# Design notebook: a 64-residue minibinder against a DUF2218 domain-containing protein

Target, DUF2218 domain-containing protein (possibly one domain of it): MGMISASNAVRTATGMIRRLKPGYRLELLSFKKDRSVTITRLGPGSLVVAEAGFEHHRWEVGEDEALRLLRDAIDREFPRSHQLRFSVRQDAGAE

Starting design, the first lead: QSAAERELRRYLRQLEREMLANAGGGEMNFIYFEDDDPNLDPEMRLFLRGMKRIQERLARRLAQ

Folding the sequences together gives this model.
Amino acid sequence: MGMISASNAVRTATGMIRRLKPGYRLELLSFKKDRSVTITRLGPGSLVVAEAGFEHHRWEVGEDEALRLLRDAIDREFPRSHQLRFSVRQDAGAE
Amino acid sequence: QSAAERELRRYLRQLEREMLANAGGGEMNFIYFEDDDPNLDPEMRLFLRGMKRIQERLARRLAQ
């Protein structure tokens, strides 16, 4: 019995992305922190989606495409994960 | 309470229902929320606290 599925991870991330201020990023990490999907808000309607793990990708996109890319990236990087780590950080170089 | 706070509560209630509906049939999956940044905006902090409470409630229900 799982508390979080891929769909639940996307639901949670969507709520966080909508509330993400410019200069902040949402990070999704595997339990070992060796795979990641990150979403950084640059401004209204402007996000960077980055993937680092089994595959490596970086896209600058609008919000709707970011959510589609996020779903695909979660499926690629966390296909059998029982645990995901979510964090929100200021982007590098800010405090 | 503000309109933004009311919208957040509605969203969290709906999210909890959806997460519970997807909780059956397999090994348990957890979202862990890493350390809260004290400089996060208030709405994000409220969202994260709400999510932590949802996961706590779901864990209790699934352990029964």

All structures and binding effects reported here are computed predictions; none of them was measured.

## L15->Q/Y32->I

This double replacement is predicted to be harmless, neither better nor worse than the current lead, and it was not carried forward. Position 15 is on the binder's first helix, where L15 had lain against target R11; Q15 stayed there and added a hydrogen bond to it. Position 32 is on the binder's second strand. Y32 had rested on target Q83, and I32 covered target F31, Q83 and R85. The backbone pairing with target L84 and F86 was unchanged. The preserved strand pairing may be why so large a change in side chains cost so little.

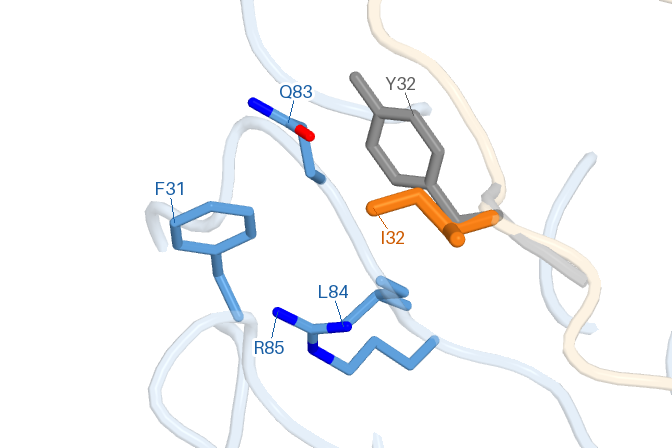
Close-up of Y32->I beside target F31, Q83, L84 and R85, with the old side chain gray, the new one orange and the target's residues blue. These views use one predicted model apiece and draw its polar contacts as dashes; the discussion ignores those that don't recur across predictions.

## N29->V

Replacing N29, in the loop before the binder's second strand, is predicted to be harmless, and the current lead stayed as it was. The N29 side chain had hydrogen-bonded to the backbone of target H82 and rested against that residue. V29 gave this up, but its own backbone paired with target I4 and its side chain settled against target I4, A6 and L84. The likely reading is an even trade, a polar contact for a greasy one.

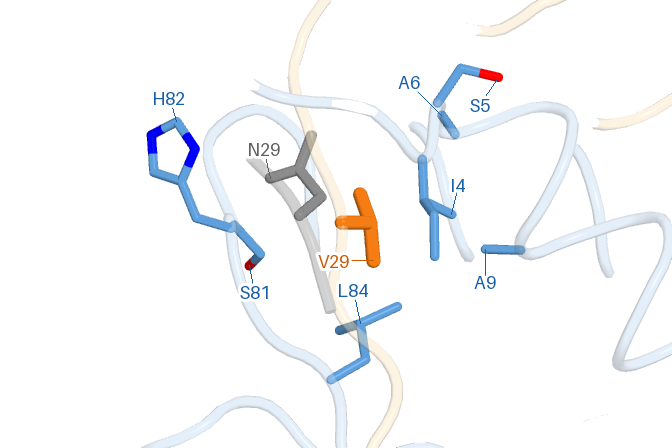
Close-up of N29->V with the nearby target residues, including I4, A6, H82 and L84.

## A23->E/F30->Y

This pair is predicted to be harmless, level with the current lead, and was set aside. A23, in the loop after the first helix, had no lasting contact with the target, and E23 only grazed target M3. On the second strand, F30 met the target through its backbone, paired with H82 and L84, and Y30 kept exactly that pairing. Since neither side chain had a substantial contact before or after, a flat result is what one would expect.

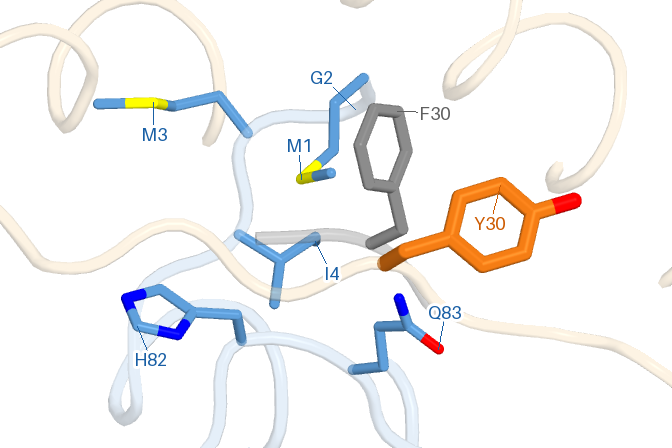
Close-up of F30->Y near target M3, I4, H82 and Q83.

## M28->K/N39->F

Here too the prediction is harmless: the design matched the current lead without replacing it. M28, on the first strand, had lightly touched target G2 and M3, while K28 lightly touched target H82 instead. N39, in the loop before the second helix, had used its backbone to hydrogen-bond to target Y24; F39 kept only a slight contact there. Binder E18 also lost its packing against target R11. The losses were modest, which may be why the prediction hardly moved.

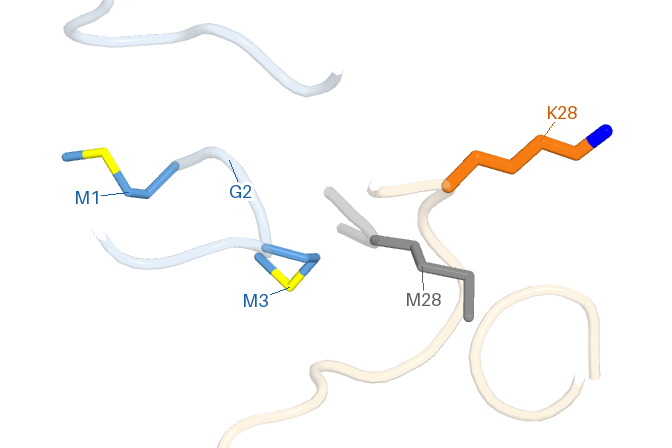
Close-up of M28->K near target G2 and M3.

## L40->T/F47->Y

These two replacements are predicted to be harmless together, and the current lead was kept. L40, in the loop before the second helix, had covered target Y24 and V88; the smaller T40 only brushed Y24. On the helix, F47 had packed against target G15, M16 and R19. Y47 held all three and hydrogen-bonded through its side chain to the backbone of target T12. The gain at 47 may have offset the loss at 40, though the two were not tested apart.

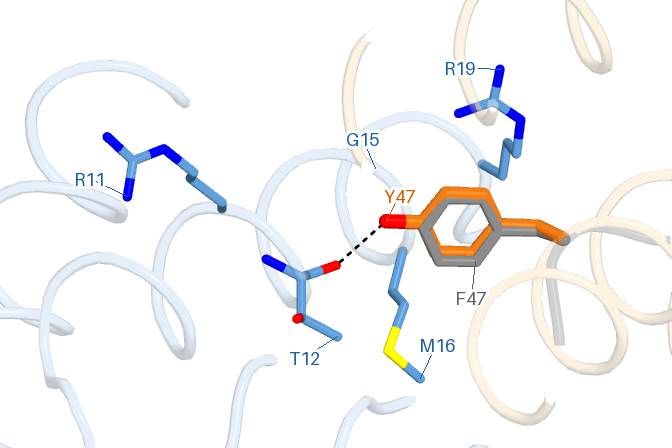
Close-up of F47->Y with target T12, G15, M16 and R19.

## E7->D/Y11->F

This pair, on the binder's first helix, is predicted to be very helpful, far ahead of the current lead, and it became the new lead. E7 had no steady partner on the target, whereas D7 formed a salt bridge with target R19. Y11 had hydrogen-bonded to the backbone of target R11 and rested on target G15; F11 gave up the hydrogen bond and kept the packing. Binder L15 also gained contact with target T12. The new pairing of opposite charges is a plausible contributor, but the replacements came together and their shares are unknown.

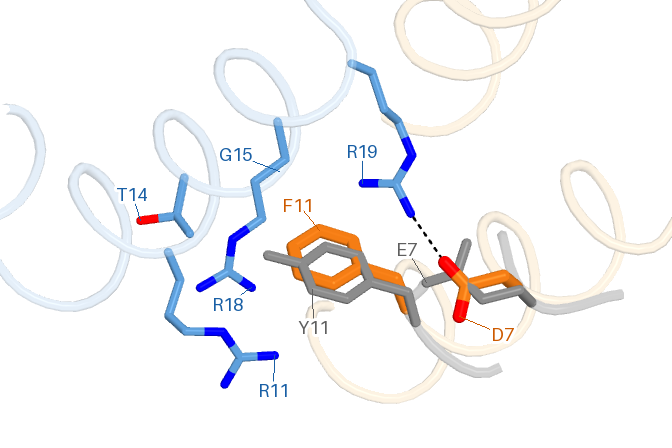
Close-up of Y11->F and E7->D with target R11, G15 and R19.

## L8->F/Y32->E

This combination is predicted to be strongly harmful, and the current lead was retained. L8, on the first helix, had packed on target R19. Y32, on the second strand, had covered target F31, Q83 and R85 while its backbone paired with L84 and F86. In the new design neither F8 nor E32 could be placed reliably, so their contacts can't be read. An acid near target R85 might have been expected to suit, so charge alone doesn't explain the result, and the blame can't be divided between the two positions.

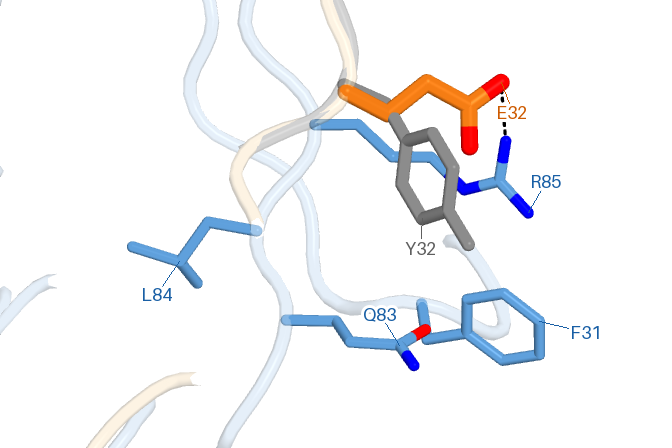
Close-up of Y32->E near target F31, Q83, L84 and R85.

## Y32->H

Replacing Y32 with histidine is predicted to be helpful, a plain improvement, and this design became the current lead. H32 kept the backbone pairing with target L84 and F86, rested on target R85, and added a hydrogen bond to target Q83, while the packing on target F31 was lost. Nearby, binder M28 moved against target A9 and H82, and I31 against target I4. Binder N22 lost a hydrogen bond to target N8, and N29 its packing on I4. A side chain that is both flat and polar probably suits the mixed surface around Q83 and R85.

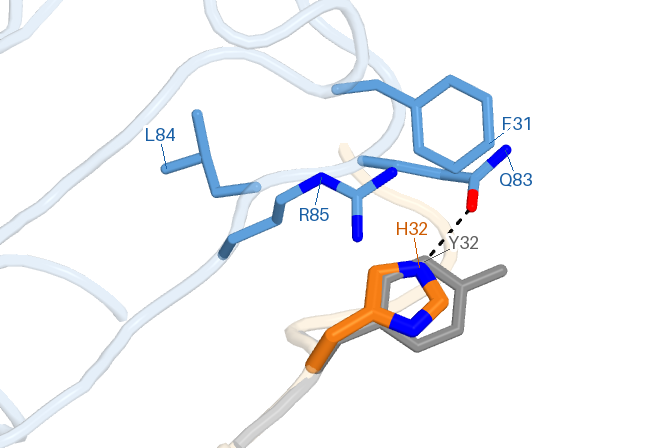
Close-up of Y32->H with target F31, Q83, L84 and R85.

## F30->E

On its own, this replacement on the second strand is predicted to be harmless, and the current lead did not change. F30 had paired through its backbone with target H82 and L84; E30 kept the pairing with L84 only. Binder F33 gained packing on target M16. No side-chain contact with the target was recorded at position 30 before or after, which probably explains why swapping an aromatic ring for an acid mattered so little.

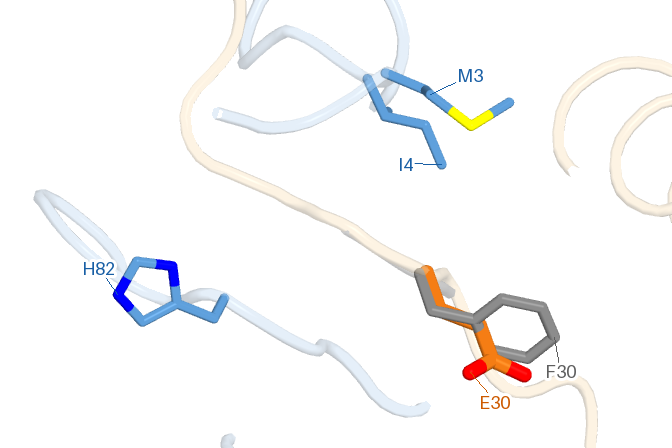
Close-up of F30->E near target M3, I4 and H82.

## E27->W/E34->L

This double replacement is predicted to be strongly harmful, and the current lead was kept. E27, on the first strand, had paired by backbone with target I4 and hydrogen-bonded through its backbone to target H82. E34, in the loop after the second strand, had formed a salt bridge with target R89, packed on target S87 and paired by backbone with F86. Neither W27 nor L34 took up a dependable position in the model. Losing the acid at 34 is one likely cost, but this design alone can't separate it from the effect of W27.

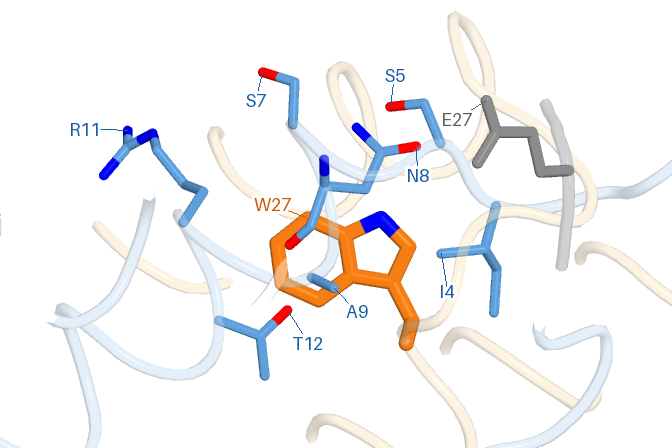
Close-up of E27->W, laid onto the earlier design's pose, near target I4, N8, A9 and T12.

## N22->E

This replacement near the end of the first helix is predicted to be strongly harmful, and it was not adopted. N22 had only brushed target S5 and N8, while E22 hydrogen-bonded to N8. Elsewhere, however, the binder lost backbone hydrogen bonds from G24 to target G2, from E27 to H82 and from M28 to M3. F47 gained packing on target T12. The new hydrogen bond probably did not make up for the weakened strand edge.

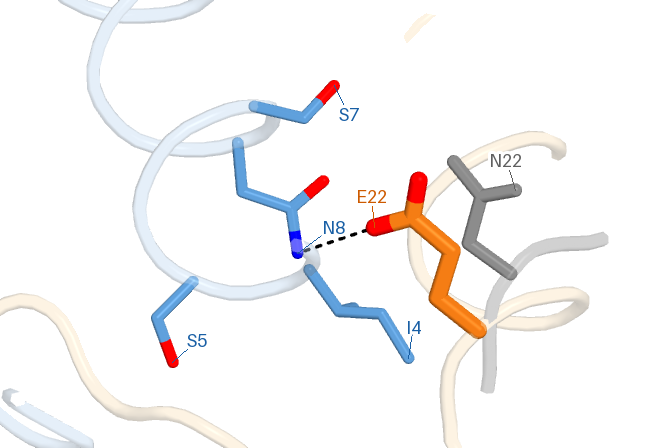
Close-up of N22->E near target I4, S5 and N8.

## L62->F

At the far end of the second helix, this replacement is predicted to be harmful, and the current lead stayed in place. L62 had packed on target M3; F62 left it and lay against target M1 instead. The bulkier ring may not fit where leucine did, so that the contact with M3 was lost.

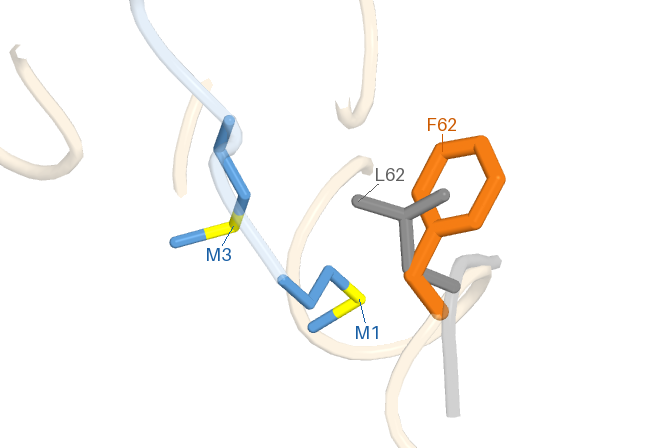
Close-up of L62->F with target M1 and M3.

## E34->L

Alone, this replacement is predicted to be strongly harmful, so the current lead was unchanged. E34 had bridged to target R89, rested on S87 and paired by backbone with F86. L34 had no dependable placement. Leucine can't form a salt bridge, and losing the negative charge beside target arginines is the likeliest cost. The result also shows that E34->L was enough by itself to spoil the earlier pairing with E27->W, though it doesn't clear W27.

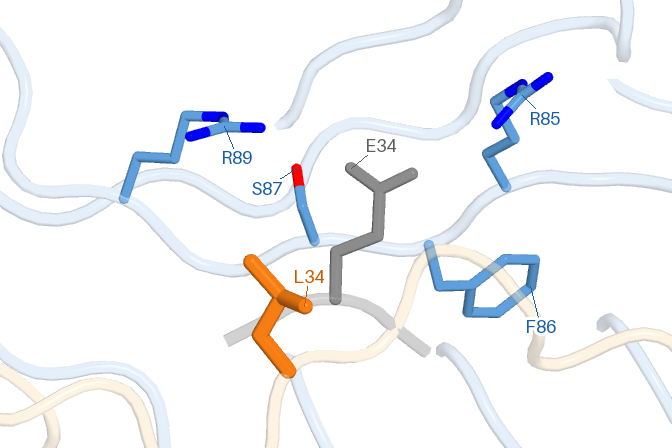
Close-up of E34->L, laid onto the earlier design's pose, with target R85, F86, S87 and R89.

## L15->Y

This first-helix replacement is predicted to be strongly harmful, and it was dropped. L15 had packed on target R11 and T12. Y15 kept both contacts and added a hydrogen bond to T12, while binder M28 lost its packing on target H82. The contacts do not explain so large a drop.

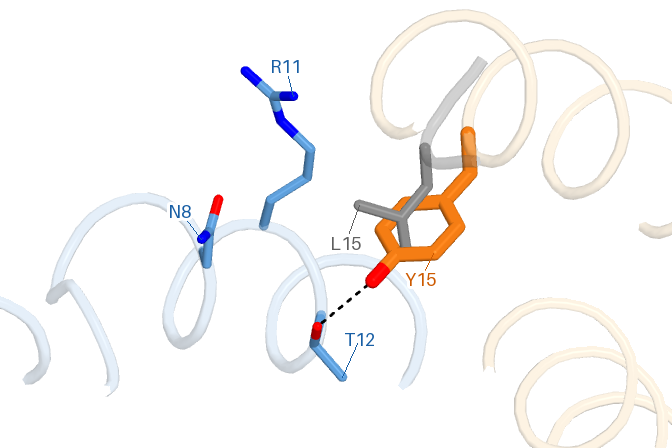
Close-up of L15->Y with target N8, R11 and T12.

## G25->S

In the loop between the first helix and the first strand, this replacement is predicted to be harmful, and the current lead remained. G25 had only grazed target G2, and S25 had no steady contact. Around it, backbone hydrogen bonds were lost from binder G24 to target G2, E27 to H82 and M28 to I4. Binder N29 gained a side-chain hydrogen bond to the backbone of target S5 and packed on it, and F33 gained packing on M16. Even a small added side chain may disturb this turn and the strand that follows.

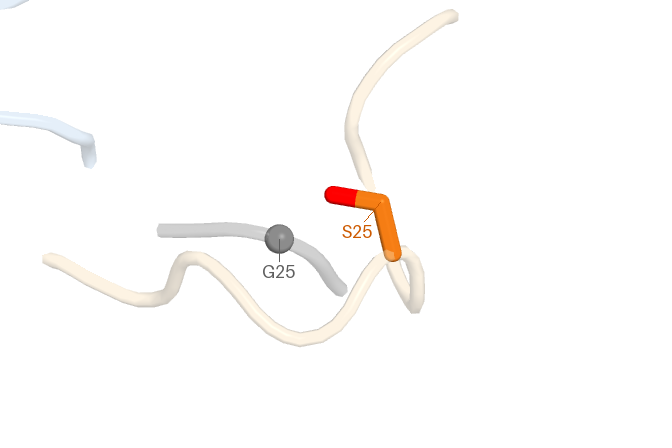
Close-up of G25->S, where no target residue is close enough to be drawn.

## N29->K

This loop replacement is predicted to be harmful, and the current lead was not replaced. N29 had paired by backbone with target H82. K29 paired with I4 instead, packed on L84, and hydrogen-bonded through its side chain to the backbone of target F78 and S81. Binder M28 gained packing on target M3 and S5, and F33 on I4. Against this, backbone hydrogen bonds disappeared from G24 to target G2, E27 to H82 and M28 to M3. The long side chain's new contacts probably came at the expense of the neighboring strand.

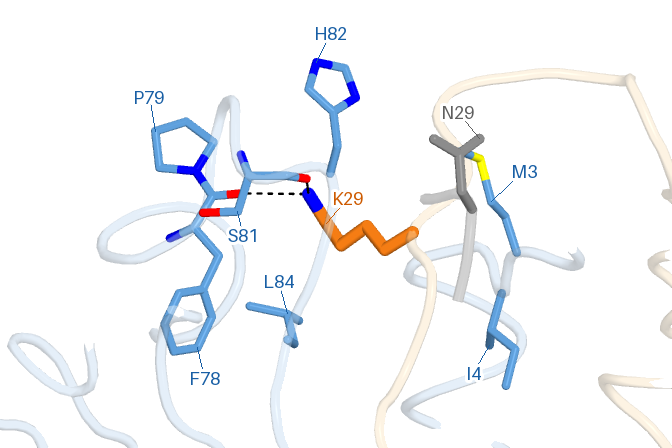
Close-up of N29->K with target I4, F78, S81, H82 and L84.

## F30->E/L48->M

This pair is predicted to be helpful, a plain gain, and it became the current lead. E30 kept the backbone pairing with target H82 and L84. On the second helix, L48 had only touched target M16, whereas M48 packed on M16, S87 and V88. Binder F33 also gained packing on M16. Because F30->E alone had been level with the same parent, the gain points to M48, whose longer side chain reached more of the surface. L48->M was never tried alone, so a joint effect remains possible.

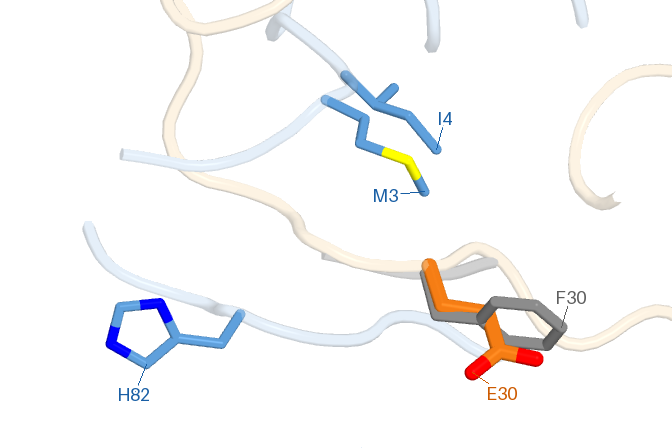
Close-up of F30->E near target M3, I4 and H82.

## D36->Y/L62->I

This double replacement is predicted to be strongly harmful, and it was not carried forward. D36, in the loop after the second strand, had slightly touched target R89; Y36 had no steady contact. L62 had packed on target M3, and I62 lost that contact. Binder M19 no longer packed on target I4, and G24 and G26 lost their backbone pairing with target G2. There were gains: E30 packed on Q83, E34 on R85, and D37 hydrogen-bonded through its side chain to the backbone of Q90. The lost packing on M3 probably contributed, but the share of each replacement is unknown.

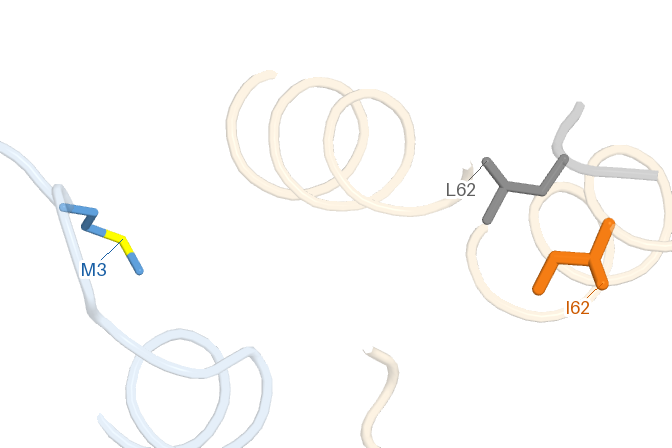
Close-up of L62->I near target M3.

## The overall best design

The best design is the lead set by F30->E/L48->M. It also carries E7->D, Y11->F and Y32->H, and is predicted to be far better than the starting design.

Final design: QSAAERDLRRFLRQLEREMLANAGGGEMNEIHFEDDDPNLDPEMRLFMRGMKRIQERLARRLAQ

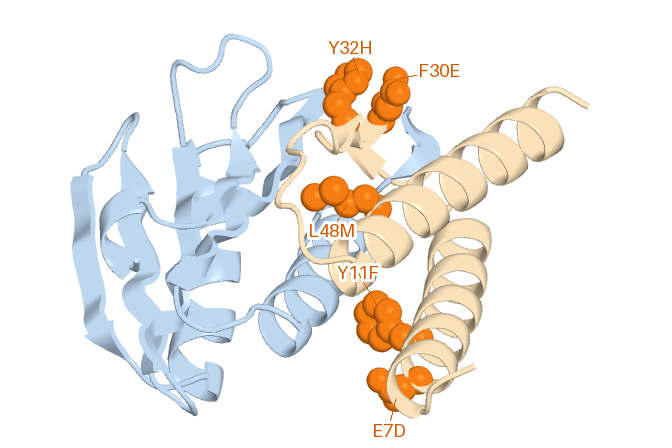
The whole final complex, target pale blue and binder pale orange, with the side chains that differ from the start shown as orange spheres.

## What this target wants from a binder

The predictions favor acids facing the target's basic residues. In the final model, binder D7 and E43 pair with target R19, E18 with R11, D41 with K21 and E34 with R85. E34 has the clearest support, since leucine there was strongly harmful by itself. D7 arrived with F11, so its own value is likely but unproven.

They also favor an intact strand edge. Backbone hydrogen bonds from binder residues 24 to 34 run along target G2 to I4 and H82 to F86. Keep G25, and avoid glutamate at 22 and lysine at 29: all three departures were harmful and came with lost backbone bonds. Valine at 29 was harmless in the starting design. Position 30 accepted phenylalanine or glutamate, and tyrosine alongside A23->E, so its side chain seems to matter little.

At position 32, histidine is the best choice seen, able to hydrogen-bond to target Q83 and rest on R85. Isoleucine was tolerated alongside L15->Q, while glutamate failed alongside L8->F, so that failure can't be pinned on 32 alone.

The helices need well-fitted greasy side chains. Methionine at 48 looks favorable over target M16, S87 and V88, with the doubt that it came with E30. Leucine at 62 should stay on target M3: phenylalanine was harmful, and isoleucine was part of a harmful pair. At 15, keep leucine and avoid tyrosine, even though the contacts don't show why. At 47, phenylalanine packs on target G15, M16 and R19, and tyrosine was tolerated alongside L40->T.